The starting design is a 120-residue nanobody that sits across a loop and the neighbouring helices of its target, a bacterial transporter or possibly one domain of it.

Target sequence: MEQQSKDPLHGKRLDAILEELVEYYNGFEKLGEQINIKCFTDNPSISSSLKFLRKTPWARTKVESLYLFVLRQKKRDKGN

Starting nanobody: QWQLVESGGGLVQAGGSLRLSCTASGFTVSDYVMAWYRQTAGNEREWVAFIDGNDNADYAKSVKGRFTISRDNAKNTVYLQMNSLKPEDTAVYYCATRDYDEDDRIKLHWGQGTPVTVSS

Predicted starting complex, target first:
């Protein structure tokens, strides 16, 4: 039942998505280079970024899209 | 209240094409990741494609190269152009959008579905 949608974001939490992206890119500086938005470039933190993303659907969409890209890259690196 | 209405399904021969539409009300499609799923009887819904507000799109392996997702912001509508259809594409196709619930978990909003039958 877990894979009911095959959408890799199904059941994910926004905070988990953000934390995984920050880890993948080794910090907000590199993440901000991928998505140039104020919550990643202007005194960024997990807490402040989540606050902004909760209120800003267009920004969440950019974050979700990058996360899907990262998941595809991880699968490609594993599965050849 | 958020509403998604799919249309454009029908009966088509293998090798043919269909264009599905999903018209949204209650929200702006360009602010959200919009997706298409499909479901055969007795099985879970299978993700087909998504498009975000910046027109980045991705596809399930089984449809890549044959299906195209697109968006018309003026009509608040998302499309799925399905080409080179195969009998295994037979399913009910659902439009979906992502939001977040109060616990920051992803919550999908679903349309009612539009059936597609591909005859051999």
């Amino acid at each position: 039942m877990e894979q009911q949608s095959k959408d890799p974001l199904h059941g994910k939490r926004l905070d988990a998505i953000l934390e995984e992206l920050v880890e993948y890119y080794n910090g907000f500086e590199k993440l901000g280079e991928q998505i140039n938005i104020k919550c990643f470039t202007d005194n960024p933190s997990i807490s402040s970024s989540l606050k902004f993303l909760r209120k800003t659907p267009w920004a969440r969409t950019k974050v979700e899209s990058l996360y899907l890209f990262v998941l595809r890259q991880k699968k490609r690196d594993k599965g050849n | 209240q958020w509403q998604l209405v799919e249309s454009g399904g029908g009966l088509v021969q293998a090798g043919g094409s269909l264009r599905l539409s999903c018209t949204a009300s209650g929200f702006t499609v360009s602010d959200y990741v919009m997706a298409w799923y499909r479901q055969t009887a007795g099985n879970e819904r299978e993700w087909v494609a998504f498009i975000d507000g910046n027109d980045n799109a991705d596809y399930a392996k089984s449809v890549k190269g044959r299906f195209t997702i697109s968006r018309d912001n003026a009509k608040n509508t998302v499309y799925l152009q399905m080409n080179s259809l195969k009998p295994e594409d037979t399913a009910v196709y659902y439009c979906a959008t992502r939001d977040y619930d109060e616990d920051d978990r992803i919550k999908l909003h679903w349309g009612q579905g539009t059936p597609v039958t591909v005859s051999s």

Residues are numbered sequentially along each chain, without an antibody scheme. The structures are computed rather than measured, so every effect on binding is a prediction too.

CDR1 lies against target Pro57, Thr61 and Glu64, and CDR2 continues along that helix to Ser65, Leu68 and Arg72. The binder's framework joins in, with Tyr37 and Trp47 meeting the target's N-terminal loop at Ser5 to Asp7. CDR3 spans loop and helices: its Arg98 forms salt bridges with target Asp7 and Glu64, its Asp99 with target Arg60, and its Asp104 with target Arg54. Each variant is made from the incumbent, the best design so far, and compared with it.

## Variant 1: N54I

What N54I does, basically, is leave predicted binding as it was. Asn54 in CDR2 only grazes target Lys62, and isoleucine finds no lasting contact at all. The position seems too peripheral for this polar-to-hydrophobic swap to matter, and the starting design remains the incumbent.

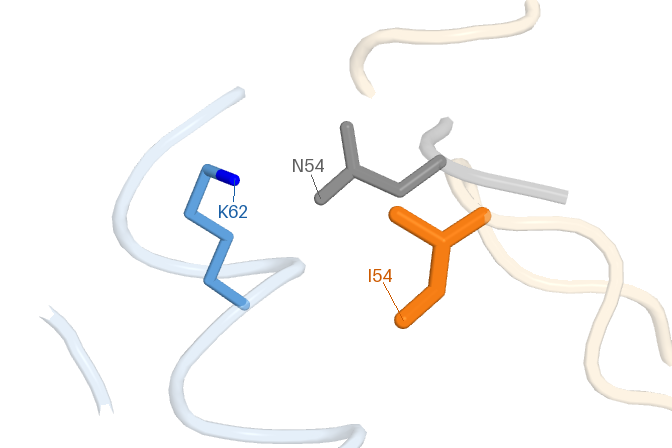
N54I beside target Lys62, with the old side chain gray, the new one orange and the target blue. In every panel, a dashed line is a polar contact in that particular model; only those that persist from model to model count as bonds in the text.

## Variant 2: Y100I/D104E

When Y100I/D104E is applied, binding should persist about unchanged. In CDR3, Ile100 still rests against target Leu14 and Arg60 but gives up the tyrosine's packing and hydrogen bond with Glu64. Binder Glu104 preserves the backbone hydrogen bond to target Leu14 and the salt bridge to Arg54, though it approaches the like charge of Asp15. The pose shifts, trading contacts at target Ser5 and Lys6 for new ones at Gly11, which may even things out. Neither mutation is kept.

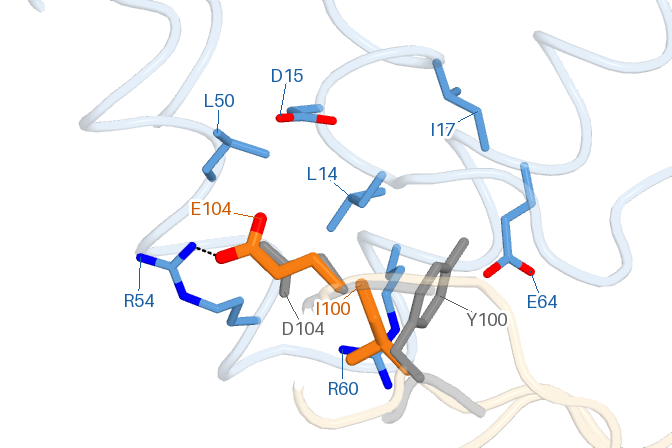
Y100I/D104E among target Leu14, Asp15, Arg54, Arg60 and Glu64.

## Variant 3: I106Y

In the I106Y variant, recognition of the target is predicted to be better. Ile106 in CDR3 lies against target Leu9 and Lys12; tyrosine instead covers His10 and Gly11 and hydrogen-bonds to His10. Binder Arg98 also gains a hydrogen bond to the backbone of target Leu9. A ring with a polar tip plausibly suits this loop, which offers both surface and hydrogen-bonding partners. This becomes the incumbent.

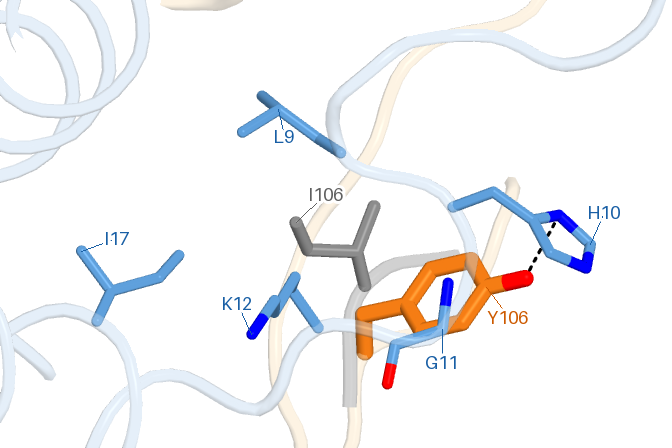
I106Y against the target loop from Leu9 to Lys12.

## Variant 4: G53H/Y100D

Introducing G53H/Y100D into the binder lowers its predicted affinity. His53 in CDR2 hydrogen-bonds to target Ser65, as the glycine backbone did, and adds contact with Lys62. Binder Asp100, however, loses the tyrosine's hold on target Leu14, Arg60 and Glu64, and the pose shifts. That lost packing is the likelier cause, although the two mutations cannot be separated here. Both are dropped.

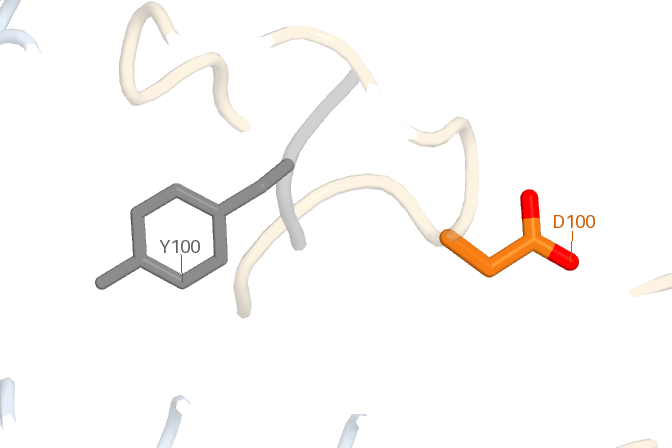
Y100D, with the old binder laid onto the new pose and no target residue near enough to draw.

## Variant 5: D52S/Y106K

The D52S/Y106K variant is likely to bind far less avidly than the incumbent. Beforehand, binder Asp52 touches target Ser65 and binder Tyr106 engages target His10 and Gly11. Afterwards the nanobody cannot be placed reliably, so there are no new contacts to interpret. Exchanging the ring for a positive charge near target Lys12 could be costly, but the serine may share the blame. The incumbent stays.

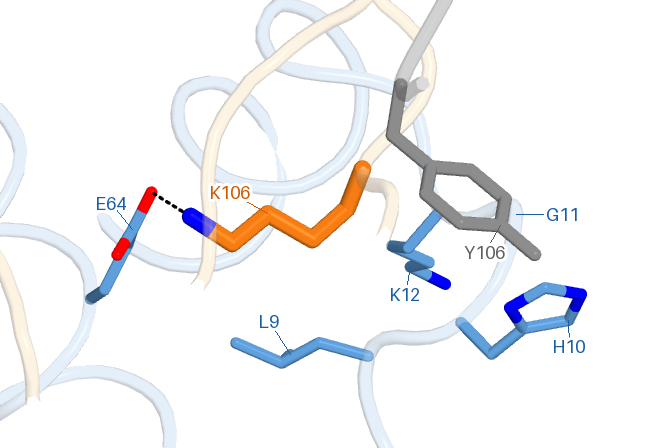
Y106K with target Leu9, His10, Gly11, Lys12 and Glu64.

## Variant 6: D31W

Following D31W, the modelled complex shows essentially unchanged binding. Tryptophan at this CDR1 position leans on target Pro57 and Trp58, just as aspartate does, while binder Asp52 slips off target Ser65. The much larger side chain finds no additional partner and is not carried forward.

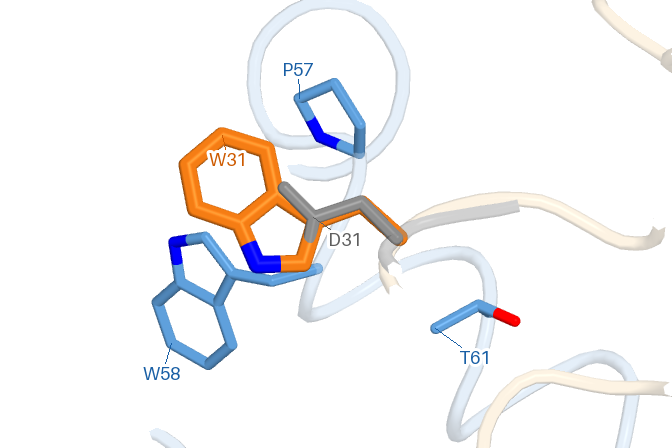
D31W next to target Pro57, Trp58 and Thr61.

## Variant 7: Y32D

What Y32D does is sharply reduce predicted binding. Tyr32 in CDR1 rests on target Pro57, and with aspartate there the complex has no dependable arrangement. Aromatic faces pack well against proline rings, and a short, charged side chain is probably a poor substitute. Tyrosine is retained.

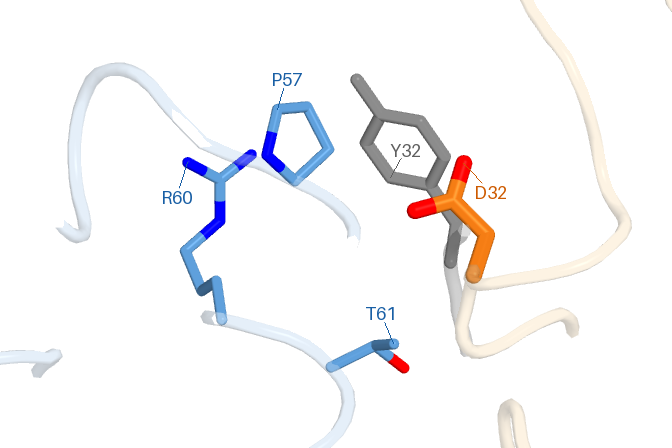
Y32D laid onto the earlier design's pose, near target Pro57, Arg60 and Thr61.

## Variant 8: V33I/N56Y

With V33I/N56Y applied, the hold on the target should strengthen greatly. Ile33 in CDR1 meets target Glu64 as valine does, with one more carbon to offer. In CDR2, Asn56 hardly reaches target Arg72, whereas Tyr56 packs against it, a favorable kind of pairing for an aromatic ring. The backbone of binder Asp31 also gains a hydrogen bond to target Thr61. Either mutation could contribute, and the pair passes into the new incumbent.

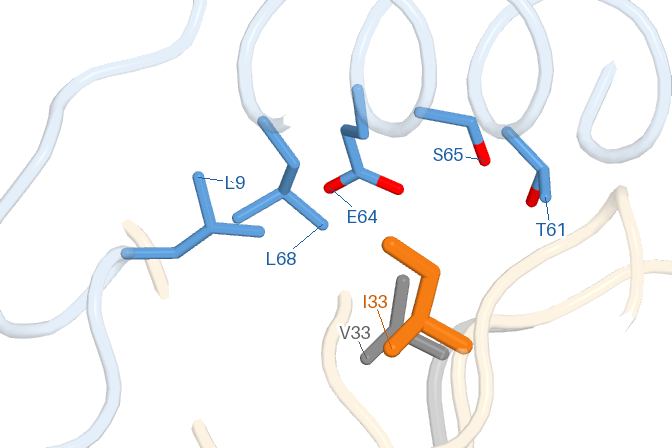
V33I among target Leu9, Thr61, Glu64, Ser65 and Leu68.

## Variant 9: F50Y/D52R

In the F50Y/D52R variant, predicted recognition is poorer. Binder Phe50 bridges target Pro8 and Leu68; tyrosine leaves Leu68 for the loop and hydrogen-bonds to Asp7. Binder Arg52 reaches target Ser65 and Leu68 but brings its positive charge close to Arg72. Meanwhile binder Tyr56 loses that arginine, and binder Tyr106 its hydrogen bond to target His10. Charge repulsion is a reasonable suspect, and the pair is discarded.

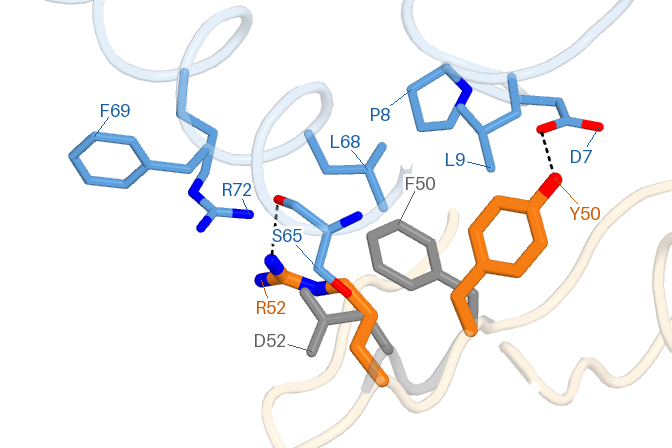
F50Y/D52R with target Asp7, Pro8, Ser65, Leu68 and Arg72.

## Variant 10: F50Y/Y56V

Introducing F50Y/Y56V keeps predicted affinity about level. Here binder Tyr50 retains target Pro8 and Leu68 and adds a hydrogen bond to Arg72, while binder Val56 only skims the arginine that tyrosine covered. The new bond may offset the lost packing, or the ring at 56 may matter less than its contact suggests. The incumbent is unchanged.

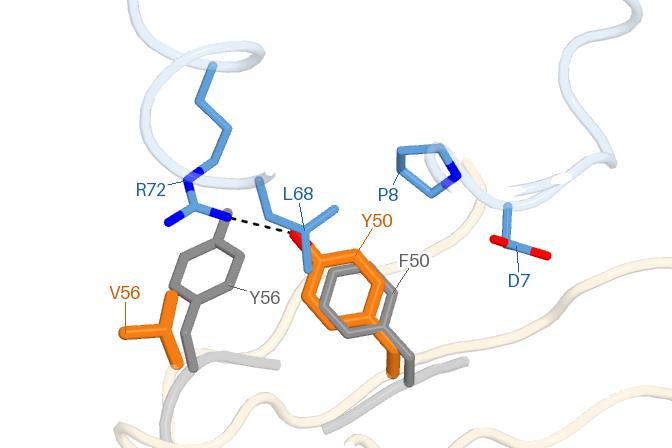
F50Y/Y56V near target Asp7, Pro8, Leu68 and Arg72.

## Variant 11: F50M/D52W

The F50M/D52W variant is likely to bind about as well as the incumbent. Binder Met50 takes over the phenylalanine's contacts with target Pro8 and Leu68. Binder Trp52 stays on target Ser65, adding a hydrogen bond there and packing on Leu68. Against that, binder Gly53 and Tyr56 lose target Ser65 and Arg72, respectively. Bulk at 52 seems to fit at its neighbours' expense, and neither mutation is kept.

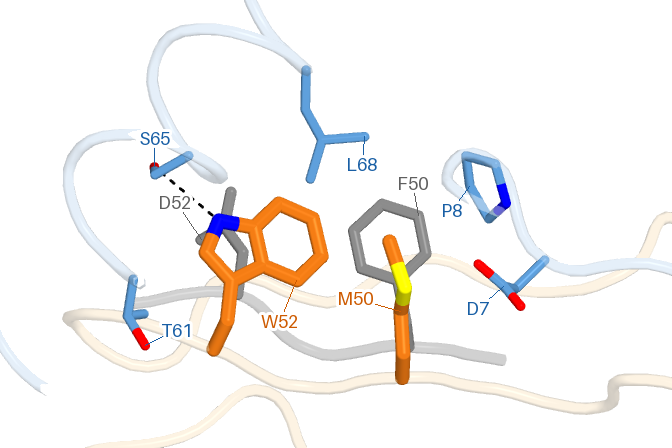
F50M/D52W with target Pro8, Thr61, Ser65 and Leu68.

## Variant 12: E102V

Following E102V, the complex shows much the same computed binding. Glutamate and valine at this CDR3 position both make only glancing contact with target Arg54. With no steady salt bridge to lose, removing the charge apparently costs little. The incumbent stands.

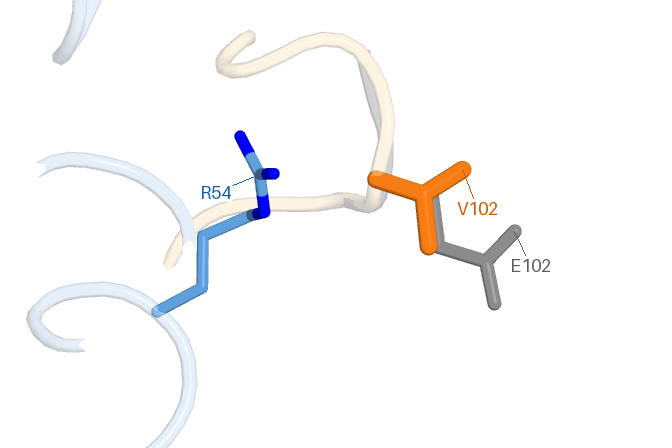
E102V near target Arg54.

## Variant 13: D104R

The basic effect of D104R is to reduce predicted binding. The backbone hydrogen bond from this CDR3 position to target Leu14 survives, and arginine lies along target Asp15 and Leu50. But the salt bridge to target Arg54 goes, and the new positive charge sits close to Arg13. Reversing the charge near two target arginines probably outweighs relief from the repulsion with Asp15. The binder keeps its aspartate.

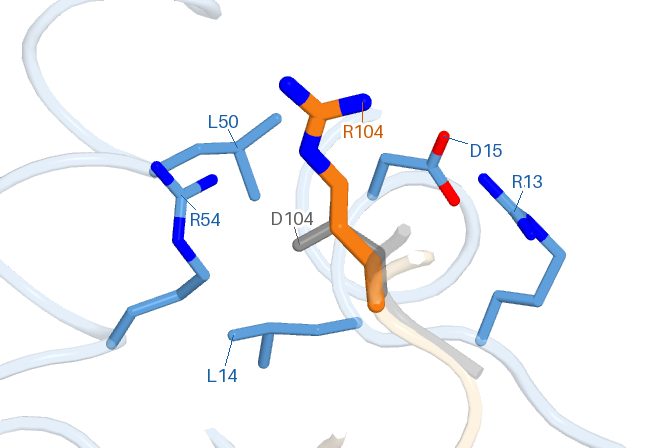
D104R among target Arg13, Leu14, Asp15, Leu50 and Arg54.

## Variant 14: G53N

When G53N is applied, binding should stay much as it is. Gly53 in CDR2 hydrogen-bonds to target Ser65 through its backbone; asparagine also bonds to Ser65 and adds packing on Thr61. Binder Asp31 loses its backbone hydrogen bond to that threonine, so the trade looks even. The mutation is not kept.

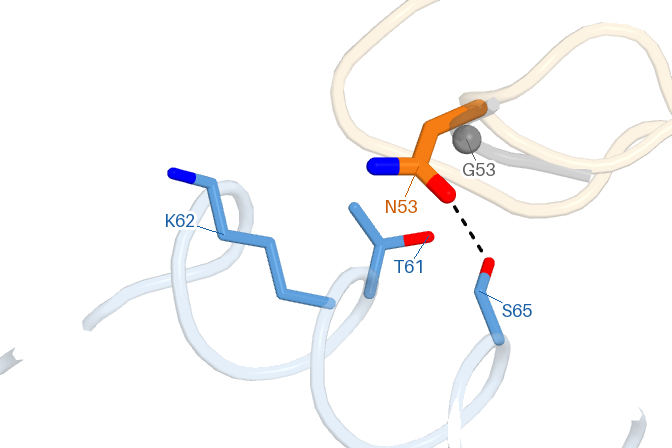
G53N beside target Thr61, Lys62 and Ser65.

## Variant 15: Y106W

In the Y106W variant, predicted recognition is intact. The binder's tryptophan lacks the tyrosine's hydrogen bond to target His10 but extends the packing from His10 and Gly11 to Lys12. Broader coverage may make up for the bond, suggesting that either aromatic suits this loop. Tyrosine stays in the incumbent.

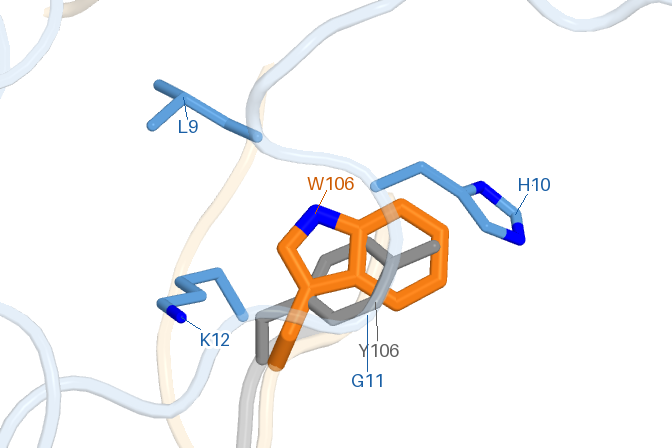
Y106W against target Leu9, His10, Gly11 and Lys12.

## Variant 16: D52E/D58F

Introducing D52E/D58F into CDR2 raises predicted affinity. Binder Asp58, salt-bridged to target Arg72 at the start, has no stable partner in the incumbent; phenylalanine there gathers target Pro8, Leu68 and Arg72 around one ring. Binder Glu52, a carbon longer than aspartate, turns simple contact with target Ser65 into a hydrogen bond and reaches Leu68. Fuller burial of that leucine may explain the gain, though the credit belongs to the pair. Both enter the incumbent.

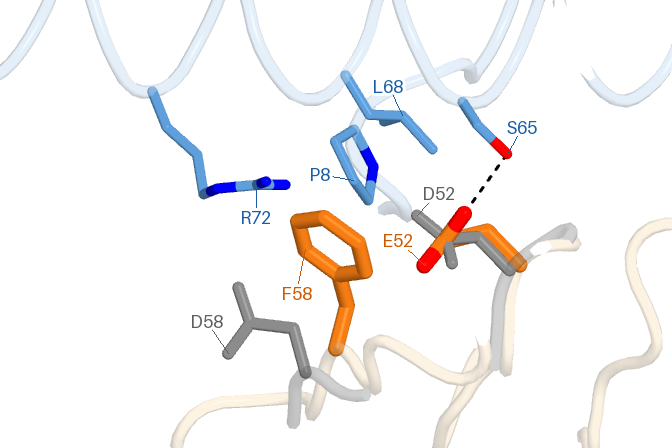
D52E/D58F with target Pro8, Ser65, Leu68 and Arg72.

## Variant 17: Y32I

The Y32I variant is likely to bind far less avidly than the incumbent. Binder Ile32 contacts target Thr61 instead of Pro57, and the neighbouring binder Asp31 comes away from target Pro57 and Trp58. Binder Gly53 also loses its bond to target Ser65. Since both aspartate and isoleucine fare badly here, the tyrosine's shape probably seats CDR1 in a way that hydrophobicity alone cannot. The mutation is dropped.

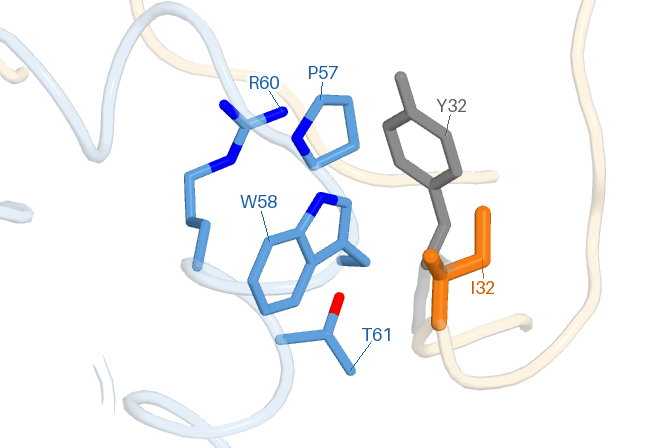
Y32I near target Pro57, Trp58, Arg60 and Thr61.

## Variant 18: F50N/D104H

Following F50N/D104H, the modelled complex shows impaired binding. Binder Phe50 by now touches target Asp7, Pro8, Leu9 and Leu68, and asparagine replaces all this with a hydrogen bond to Asp7. Binder His104 keeps the backbone bond to target Leu14 and reaches Leu50 but forfeits the Arg54 salt bridge. Lost hydrophobic packing at 50 is a plausible cause, though it is not isolated. Neither mutation is kept.

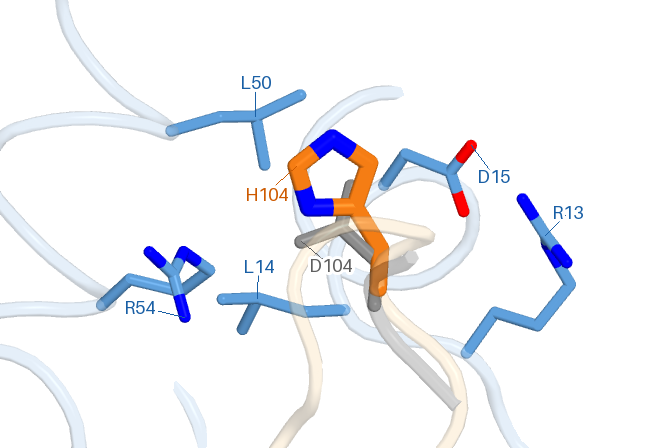
D104H among target Arg13, Leu14, Asp15, Leu50 and Arg54.

## Variant 19: D104Y

What D104Y does, in the end, is leave predicted binding about where it was. Binder Tyr104 keeps the backbone bond to target Leu14 and exchanges the Arg54 salt bridge for packing on Leu50 and Arg54, with no charge to oppose Asp15. The bridge thus seems replaceable, which suggests that arginine's trouble here is its positive charge. The incumbent holds.

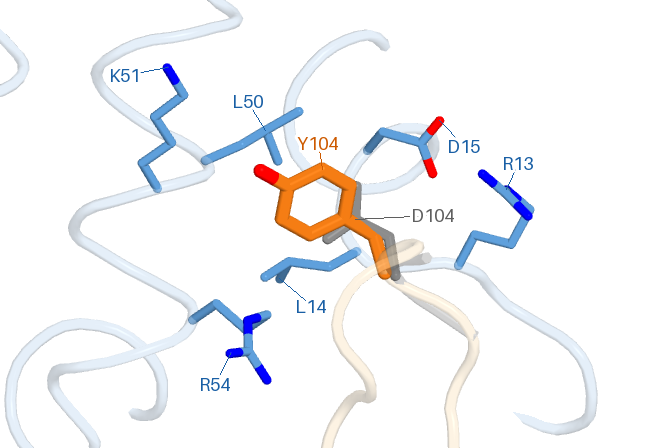
D104Y with target Arg13, Leu14, Asp15, Leu50, Lys51 and Arg54.

## What the target wants

The best design overall carries V33I/D52E/N56Y/D58F/I106Y. It is predicted to bind far better than the start, with a confidently modelled interface.

Final sequence: QWQLVESGGGLVQAGGSLRLSCTASGFTVSDYIMAWYRQTAGNEREWVAFIEGNDYAFYAKSVKGRFTISRDNAKNTVYLQMNSLKPEDTAVYYCATRDYDEDDRYKLHWGQGTPVTVSS

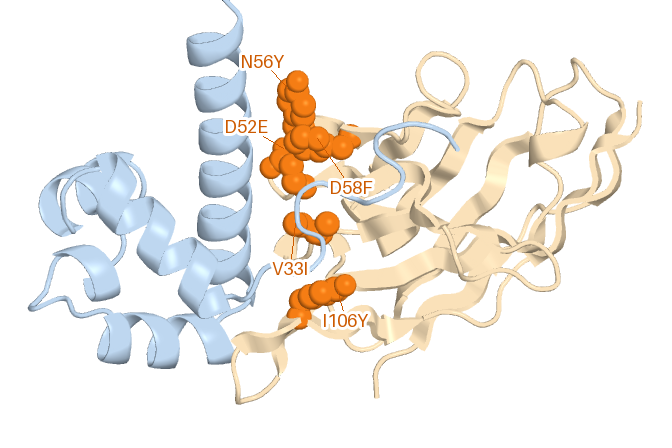
The final complex, with the target pale blue, the binder pale orange and side chains that differ from the start as orange spheres.

The predictions favor aromatic packing around a set of polar anchors. On the binder, that means Tyr32 against target Pro57, and tyrosine or tryptophan at 106 against target His10 and Gly11. The target patch of Pro8, Leu68 and Arg72 favors a sizeable, mostly nonpolar residue at binder position 50, along with Phe58 paired with Glu52. Binder Ile33 and Tyr56 likewise help as a pair.

In CDR3, Arg98 and Asp99 form salt bridges with target Glu64 and Arg60, though no variant tests them. Binder position 100 appears to need enough bulk to cover target Leu14 and Arg60. Position 104 bonds to the backbone of target Leu14 with every side chain tried, and accepts an acid or tyrosine.

The predictions argue most clearly against aspartate or isoleucine at binder position 32, and also against arginine at 104. On the weaker evidence of paired mutations, they disfavor positive charges at 52 and 106, and small polar side chains at 50 and 100.